# Shaping a nanobody against a YfcL family protein

Our starting design is a nanobody that sits against a mostly helical face of a YfcL family protein from Photobacterium, using all three CDR loops and part of its framework.

Target sequence: MTIQEFEEKLLQLIDDGIDTATDDELFAGGYLRGHISLAAADCESKNELQLSVMKAKVEQSIIDAKSELSPYDYTLVNLMYKNVFTKI

Starting nanobody: QWQLVESGGGLVQAGGSLRLSCTASGFTVSINMMGWYRQTAGNEREWVAFIFFDGHTWYADSVKGRFTISRDNAKNTVYLQMNSLKPEDTAVYYCAARTNSPDHRRHWGQGTPVTVSS

Co-folded model of the target and the binder:
């Protein structure tokens, strides 16, 4: 599975949830979606094409965003990350 | 304390267009998402369109293809371009922002009324 294919599957899982999402899930899903796309682009630009590297970049971007999120929203984003990434 | 100020609402005939604006001012917090909700009398607010920190957008099914959300980061302003308006779009439109504030995860504007006549 390529970086692009991995990204597409992750984004589709998030987008499929929109119709039934609560407001909190809409935020967490959309926020996580942004970090997935940035991580995929960074992997491709640096020729770092292993899926484990992309996953680690997403995890690190969430950690780095801790001060940019309320404590409640940080918890939501982490839950969304686990929910989405366990389905692949 | 920061505030959200909406403008651009009004009366328009079906098939017409309006452009709503929302400016966030006086804030010292991170804004992670801005968007629009709408509310009709006797109903709960429903989401319409969101724009996230990376610029991607989501739309409710009822407005896809007719409404466009955009952002001017230099002005902390989002816009909602509403085209092909229908009487069903009649509502009070509220700007919302999601921030890193521990007290208020979501802040609302006072709303701007939109009436679409047939």
């Amino acid at each position: 599975m390529t970086i692009q294919e991995f990204e597409e599957k992750l984004l589709q899982l998030i987008d499929d949830g929109i119709d039934t999402a609560t407001d909190d899930e809409l935020f967490a899903g959309g926020y996580l979606r942004g970090h997935i796309s940035l991580a995929a682009a960074d992997c491709e630009s640096k020729n770092e094409l292993q899926l484990s590297v992309m996953k680690a970049k997403v995890e690190q971007s969430i950690i780095d965003a801790k001060s940019e999120l309320s404590p409640y929203d940080y918890t939501l984003v982490n839950l969304m990350y686990k929910n989405v990434f366990t389905k692949i | 304390q920061w505030q959200l100020v909406e403008s651009g609402g009004g009366l328009v005939q079906a098939g017409g267009s309006l452009r709503l604006s929302c400016t966030a001012s006086g804030f010292t917090v991170s804004i992670n998402m801005m968007g629009w909700y709408r509310q009709t009398a006797g109903n709960e607010r429903e989401w319409v369109a969101f724009i996230f920190f990376d610029g991607h957008t989501w739309y409710a099914d009822s407005v896809k293809g007719r409404f466009t959300i955009s952002r001017d980061n230099a002005k902390n302003t989002v816009y909602l371009q509403m085209n092909s308006l229908k009487p069903e779009d009649t509502a009070v439109y509220y700007c919302a922002a999601r921030t890193n504030s521990p007290d208020h995860r979501r802040h609302w504007g006072q709303g701007t009324p939109v009436t679409v006549s047939s």

Residues are numbered sequentially along each chain, not by an antibody scheme. The nanobody's CDR2 lays aromatic side chains along the target from L26 to L38, CDR1 touches target F27, Y31 and E68, and CDR3 brings arginines to target D23, D24 and D73. Every structure and binding effect here is a computer model's plausible estimate, and none has been measured.

Each variant is made by mutating the parent, the best nanobody so far.

## 1. F50->G

In CDR2, F50 rests against target L26. Is F50->G likely to strengthen binding?

No, it probably weakens it greatly, and the model finds no reliable pose. Glycine has no side chain, so it presumably leaves a gap beside the leucine and may loosen the backbone.

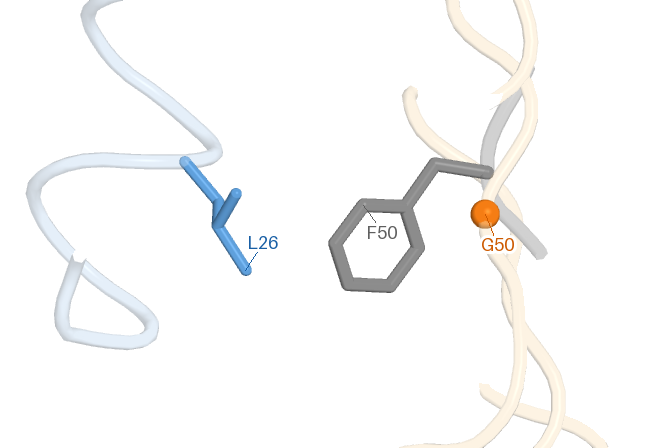
F50->G beside target L26, with the old side chain in gray, the new residue in orange and the target in blue. In every panel, a dashed line is a polar contact in that particular model; the description keeps to bonds found in a majority of the models.

## 2. W58->Y/R98->L/R106->H

W58 in CDR2 spans target I14, I18, L26, G29, G30 and R33. In CDR3, R98 forms salt bridges to target D24 and D73, and R106 to D23. Suppose we introduce W58->Y/R98->L/R106->H. What happens to binding?

It probably becomes much weaker, and no convincing complex emerges. A smaller ring and the loss of two positive charges could all matter, but we cannot separate them.

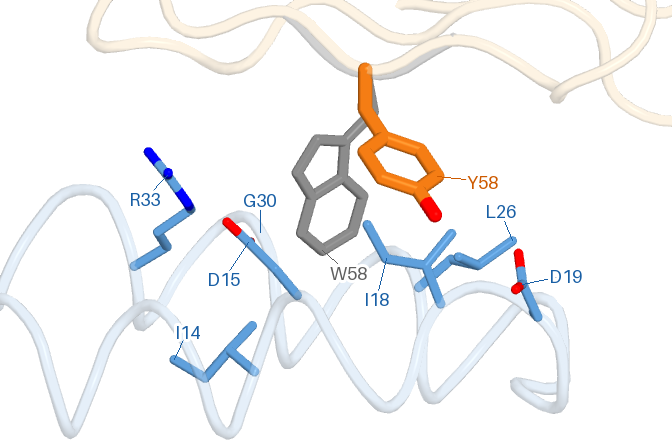
W58->Y, laid onto the parent's pose, with target I14, D15, I18, D19, L26, G30 and R33.

## 3. H56->Q

H56 in CDR2 lies against target G30 and R33. Does H56->Q improve binding?

No, predicted binding is far worse, and the placement becomes uncertain. Glutamine can still form hydrogen bonds, so the missing feature may be histidine's flat ring.

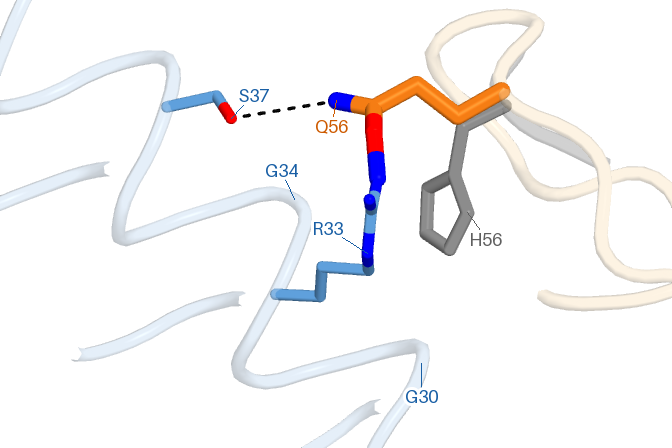
H56->Q near target G30, R33, G34 and S37.

## 4. F53->Y

F53 in CDR2 nestles among target Y31, G34, H35 and L38. Is F53->Y likely to tighten binding?

No, the model expects a large loss and cannot settle on a pose. Tyrosine adds only a hydroxyl, which suggests that this spot lacks either room or a partner for it.

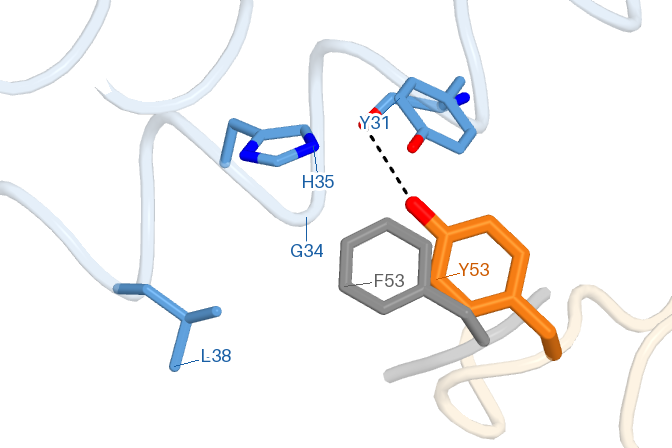
F53->Y among target Y31, G34, H35 and L38.

## 5. R98->N

Besides pairing with target D24 and D73, the nanobody's R98 leans on target F27. Suppose we make R98->N. How does binding respond?

It likely falls sharply, with no dependable pose to inspect. Short, neutral asparagine presumably cannot replace a long, positive side chain that reaches both aspartates.

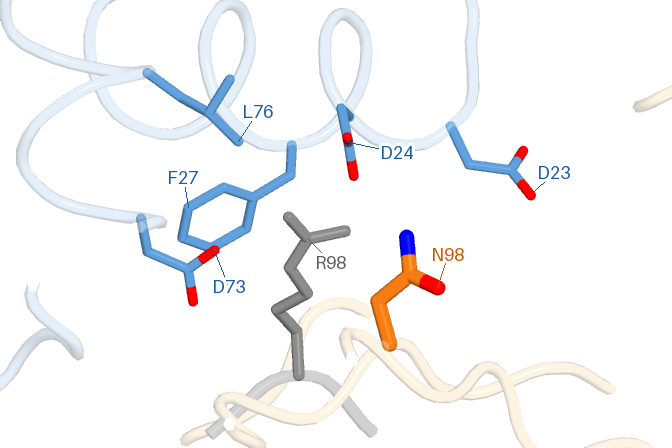
R98->N with target D23, D24, F27, D73 and L76.

## 6. M33->W

M33 in CDR1 also touches target F27. Does M33->W help the nanobody bind?

No, the prediction is much worse, and the partners have no clear arrangement. A rigid indole may be too bulky for a space that flexible methionine fits.

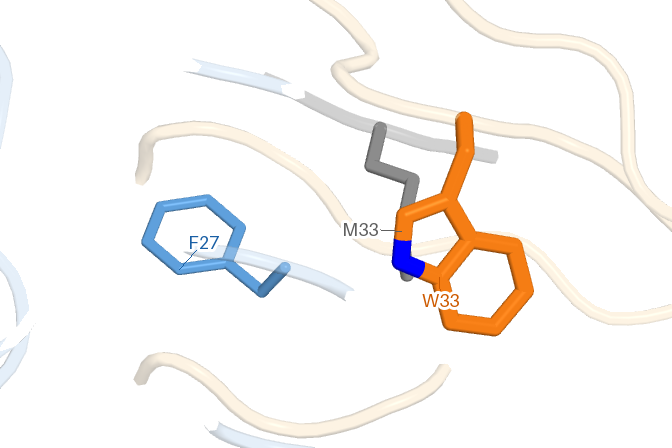
M33->W beside target F27.

## 7. F52->D

F52 in CDR2 covers target F27 and G30. Is F52->D likely to strengthen binding?

No, it probably weakens it severely, and no trustworthy pose remains. A glycine in a helix leaves a flat patch well suited to a ring. Aspartate would cover little of it and could bury an unpaired charge.

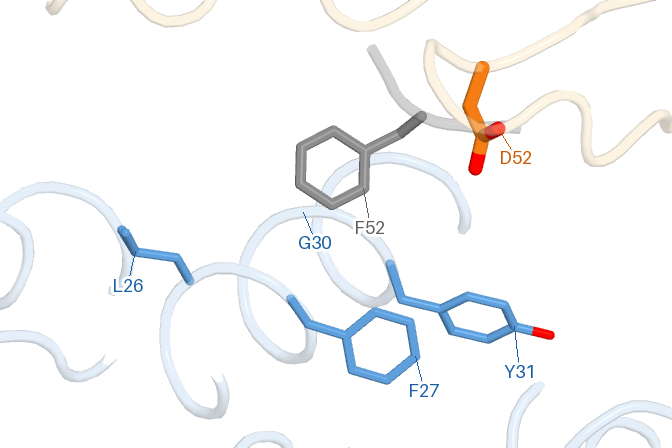
F52->D near target L26, F27, G30 and Y31.

## 8. R106->L

R106 in CDR3 lies against target D23 and forms a salt bridge with it. Suppose we introduce R106->L. What happens to binding?

It likely improves, and this variant becomes the parent. Leucine still touches target D23, though the salt bridge is gone. The contacts do not explain the gain, but a salt bridge can be worth little once its charges have paid for shedding water.

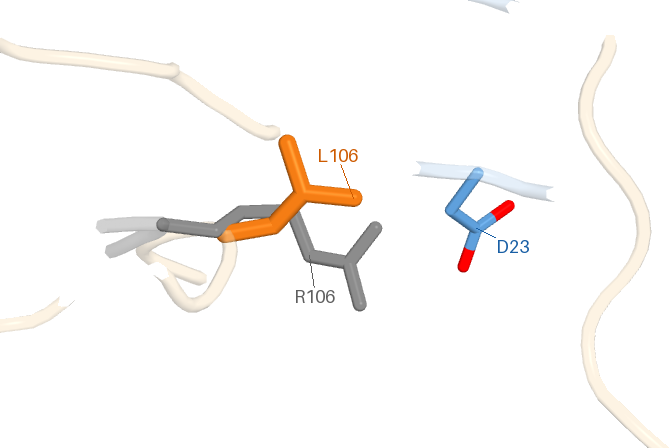
R106->L beside target D23.

## 9. R98->V/T99->R/N100->S

In CDR3, R98 pairs with target D24 and D73, while T99 only grazes that D73. Their neighbor N100 hydrogen-bonds to the backbone of target S67 and touches E68 and L69. Does R98->V/T99->R/N100->S improve binding?

No, computed binding is far worse, with no credible pose. Losing R98 could be enough, as in variant 5, and an arginine next door does not rescue this combination.

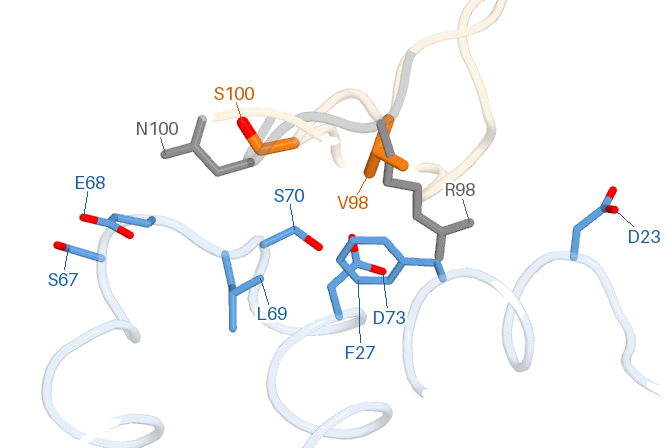
R98->V/N100->S, laid onto the parent's pose, near target F27, S67, E68, L69 and D73.

## 10. F50->L/R98->T/L106->I

The parent's F50 touches target L26, its R98 bridges target D24 and D73, and its L106 meets target D23. Is F50->L/R98->T/L106->I likely to strengthen binding?

No, it probably weakens it greatly. The new residues touch target L26, F27 and D23 respectively, but both salt bridges vanish, and CDR1 loses contacts with target E68 and F27. The missing charge is a likely cause, though it is not isolated here.

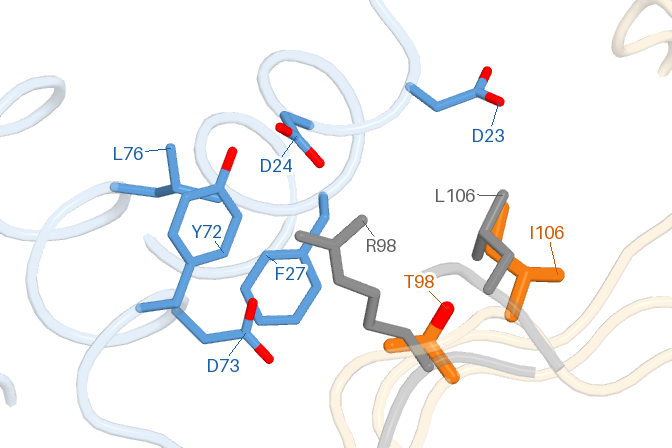
R98->T/L106->I with target D23, D24, F27, Y72, D73 and L76.

## 11. F52->Y

In this parent, F52 sits over target G30. Suppose we make F52->Y. What becomes of binding?

It is expected to suffer badly. Tyrosine keeps the contact with target G30, touches L26 and hydrogen-bonds to its backbone, and new hydrogen bonds appear elsewhere. However, the nanobody's S30 and N32 lose contacts with target E68, and its F53 leaves target G34. Accommodating the hydroxyl may disturb the surrounding fit.

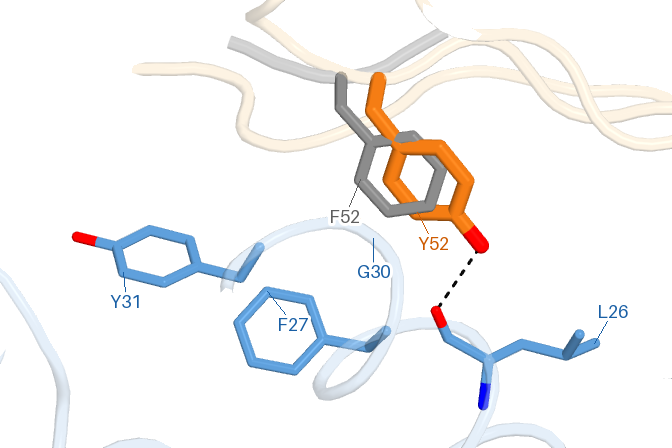
F52->Y near target L26, F27, G30 and Y31.

## 12. F50->P/N100->P/L106->Y

The nanobody's F50 meets target L26, its N100 target S67 through L69, and its L106 target D23. Does F50->P/N100->P/L106->Y improve binding?

Yes, the model predicts so, and this becomes the parent. P50 still touches target L26, P100 keeps target E68 and L69 without the hydrogen bond to S67, and Y106 hydrogen-bonds to the backbone of target D23. The nanobody's H56 trades a hydrogen bond to target G30 for one to R33, while its W47 loses target I18. Proline may steady CDR3, but no single mutation can claim the gain.

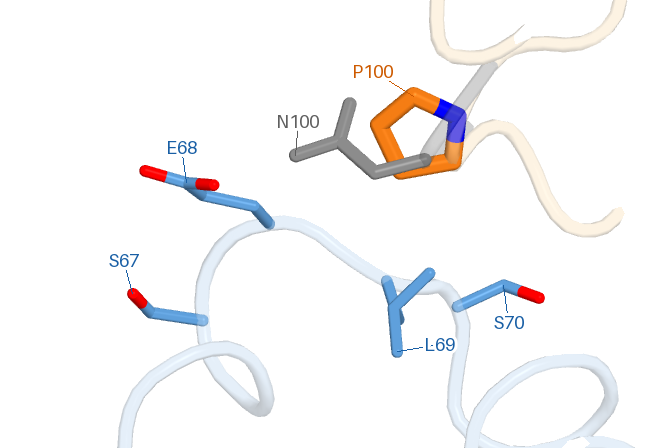
N100->P beside target S67, E68, L69 and S70.

## 13. M34->F/F52->T/H56->F

M34 in CDR1 has no lasting contact with the target. In CDR2, F52 covers target F27 and G30, and H56 hydrogen-bonds to target R33. Is M34->F/F52->T/H56->F likely to tighten binding?

No, a large loss is predicted, and the pose is unresolved. T52 offers no ring, F56 lacks histidine's polar nitrogens, and F34 may crowd the nanobody's core. Any of these could contribute.

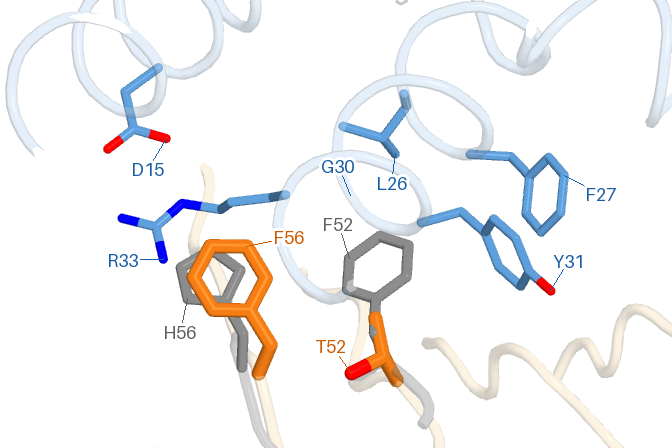
F52->T/H56->F, laid onto the parent's pose, near target F27, G30, Y31 and R33.

## 14. Y106->N

The parent's Y106 rests on target D23 and hydrogen-bonds to its backbone. Suppose we introduce Y106->N. What happens to binding?

Probably very little, and the parent stays. Asparagine only brushes target D23, while framework W47 regains target I18. Close contact from position 106 appears dispensable.

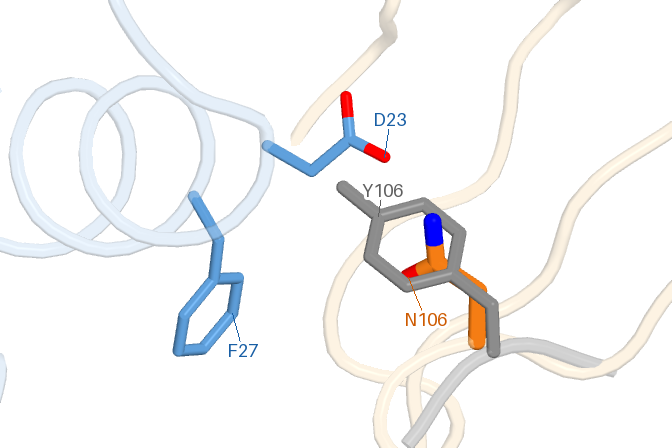
Y106->N with target D23 and F27.

## 15. R98->Y/P100->N/Y106->H

Within CDR3, R98 pairs with target D24 and D73, P100 touches target E68 and L69, and Y106 meets target D23. Does R98->Y/P100->N/Y106->H improve binding?

No, modelled binding is much worse, and the nanobody cannot be placed reliably. Suspicion again falls on the lost arginine, although the other mutations may add to the damage.

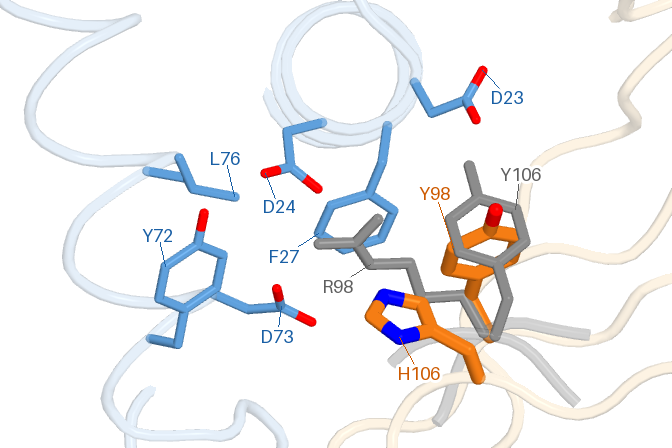
R98->Y/Y106->H, laid onto the parent's pose, with target D23, D24, F27, Y72, D73 and L76.

## 16. H56->Y/W58->Q/R105->A

The parent's H56 hydrogen-bonds to target R33. Its W58 covers target I14, I18, L26, G29 and G30 and hydrogen-bonds to D15, and R105 in CDR3 leans on target Y72. Is H56->Y/W58->Q/R105->A likely to strengthen binding?

No, it probably weakens it greatly. Y56 touches target R33 without the hydrogen bond, Q58 retains only target I18, and A105 makes no stable contact. Losing tryptophan's broad nonpolar face plausibly matters, but its share is unknown.

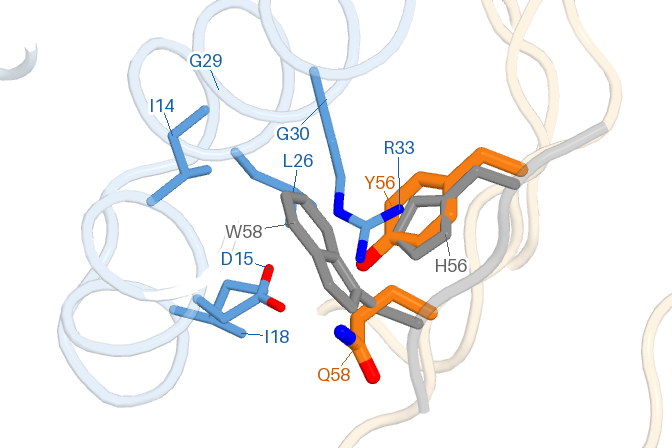
H56->Y/W58->Q among target I14, D15, I18, L26, G29, G30 and R33.

## 17. R98->Y

The parent's R98 lies on target F27 and reaches D24 and D73. Suppose we make R98->Y alone. How does binding respond?

It likely drops steeply, leaving no well-defined complex. Tyrosine is large but uncharged, so size alone seems insufficient between these aspartates.

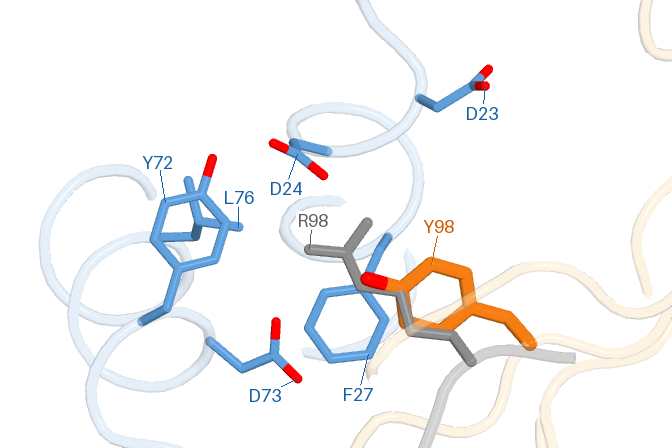
R98->Y with target D23, D24, F27, Y72, D73 and L76.

## 18. F52->W/F53->I/Y106->R

The nanobody's F52 covers target F27 and G30, its F53 fits among target Y31, G34, H35 and L38, and its Y106 meets target D23. Does F52->W/F53->I/Y106->R improve binding?

No, predicted binding is far worse. W52 adds target Y31 and a hydrogen bond to the G30 backbone, and R106 forms salt bridges to target D23 and D24. Yet I53 has no steady contact and the pose shifts, separating the nanobody's N32, W58 and R105 from target F27, I14 and Y72 respectively. The new bonds apparently cannot repay the disrupted fit.

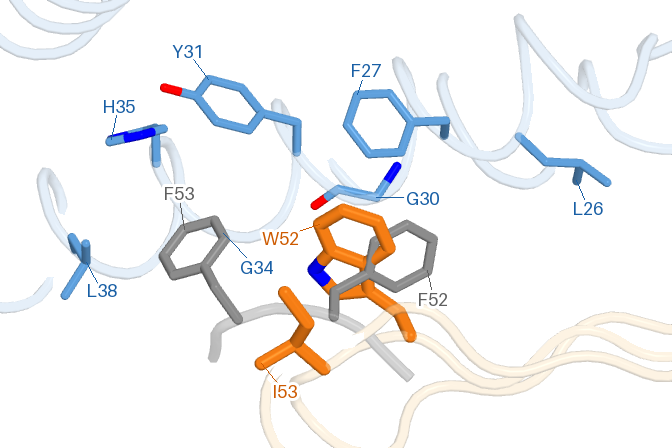
F52->W/F53->I near target L26, F27, G30, Y31, G34, H35 and L38.

## 19. P50->F

The parent's P50 touches target L26. Is P50->F likely to strengthen binding?

Yes, it likely does, and the mutation is kept. Phenylalanine also touches target L26, while the nanobody's W47, F52 and W58 gain contacts with target I18, Y31 and R33 respectively. The ring may brace its aromatic neighbors, which suggests that variant 12 improves despite its proline at 50.

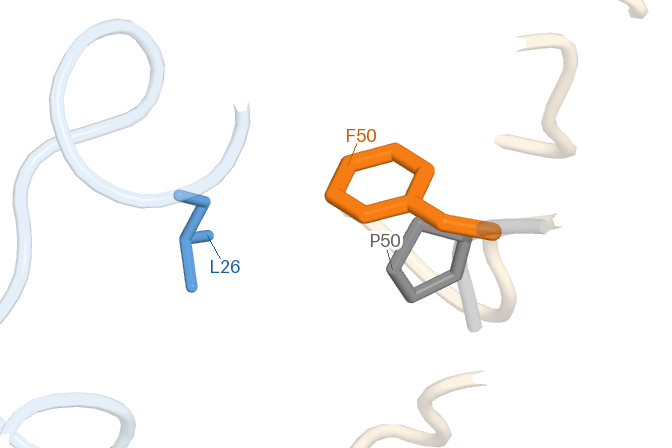
P50->F beside target L26.

## What this target wants

Variant 19 is the best overall and is predicted to bind far better than the start. With F50 restored, its net change is N100->P/R106->Y.

Final nanobody: QWQLVESGGGLVQAGGSLRLSCTASGFTVSINMMGWYRQTAGNEREWVAFIFFDGHTWYADSVKGRFTISRDNAKNTVYLQMNSLKPEDTAVYYCAARTPSPDHRYHWGQGTPVTVSS

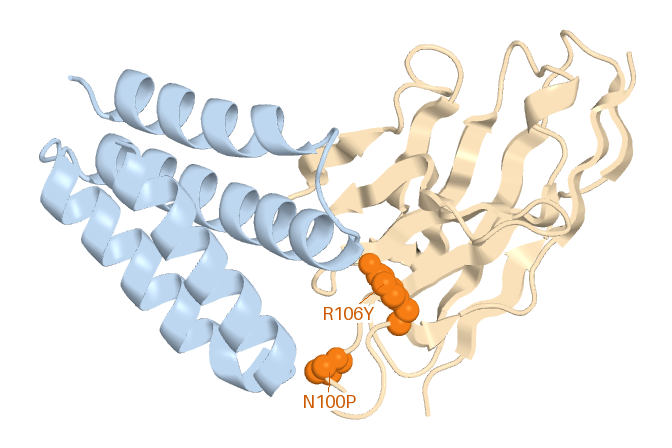
The whole final complex, with the target in pale blue, the nanobody in pale orange and its changed side chains, P100 and Y106, as orange spheres.

The predictions favor an aromatic CDR2 against the target's helical face: F50 on target L26, F52 over target F27, G30 and Y31, and F53 by target G34, H35 and L38. They also favor H56 beside target R33 and flexible M33 against target F27. The nanobody's W58 covers a broad patch around target I14 and I18 and looks worth keeping, though it is never mutated alone.

In CDR3, they favor arginine at 98 between target D24 and D73, since every variant that replaces it fares far worse. Proline at 100 suits the best design, but its own contribution is untested. Position 106 is more permissive: leucine is preferred to arginine, and asparagine roughly matches tyrosine.

The predictions argue against removing the side chain at 50, putting tryptophan at 33, aspartate at 52 or glutamine at 56, and adding even a hydroxyl at 52 or 53. They favor preserving the fit of the rings and the charge at 98 over gaining polar bonds at their expense.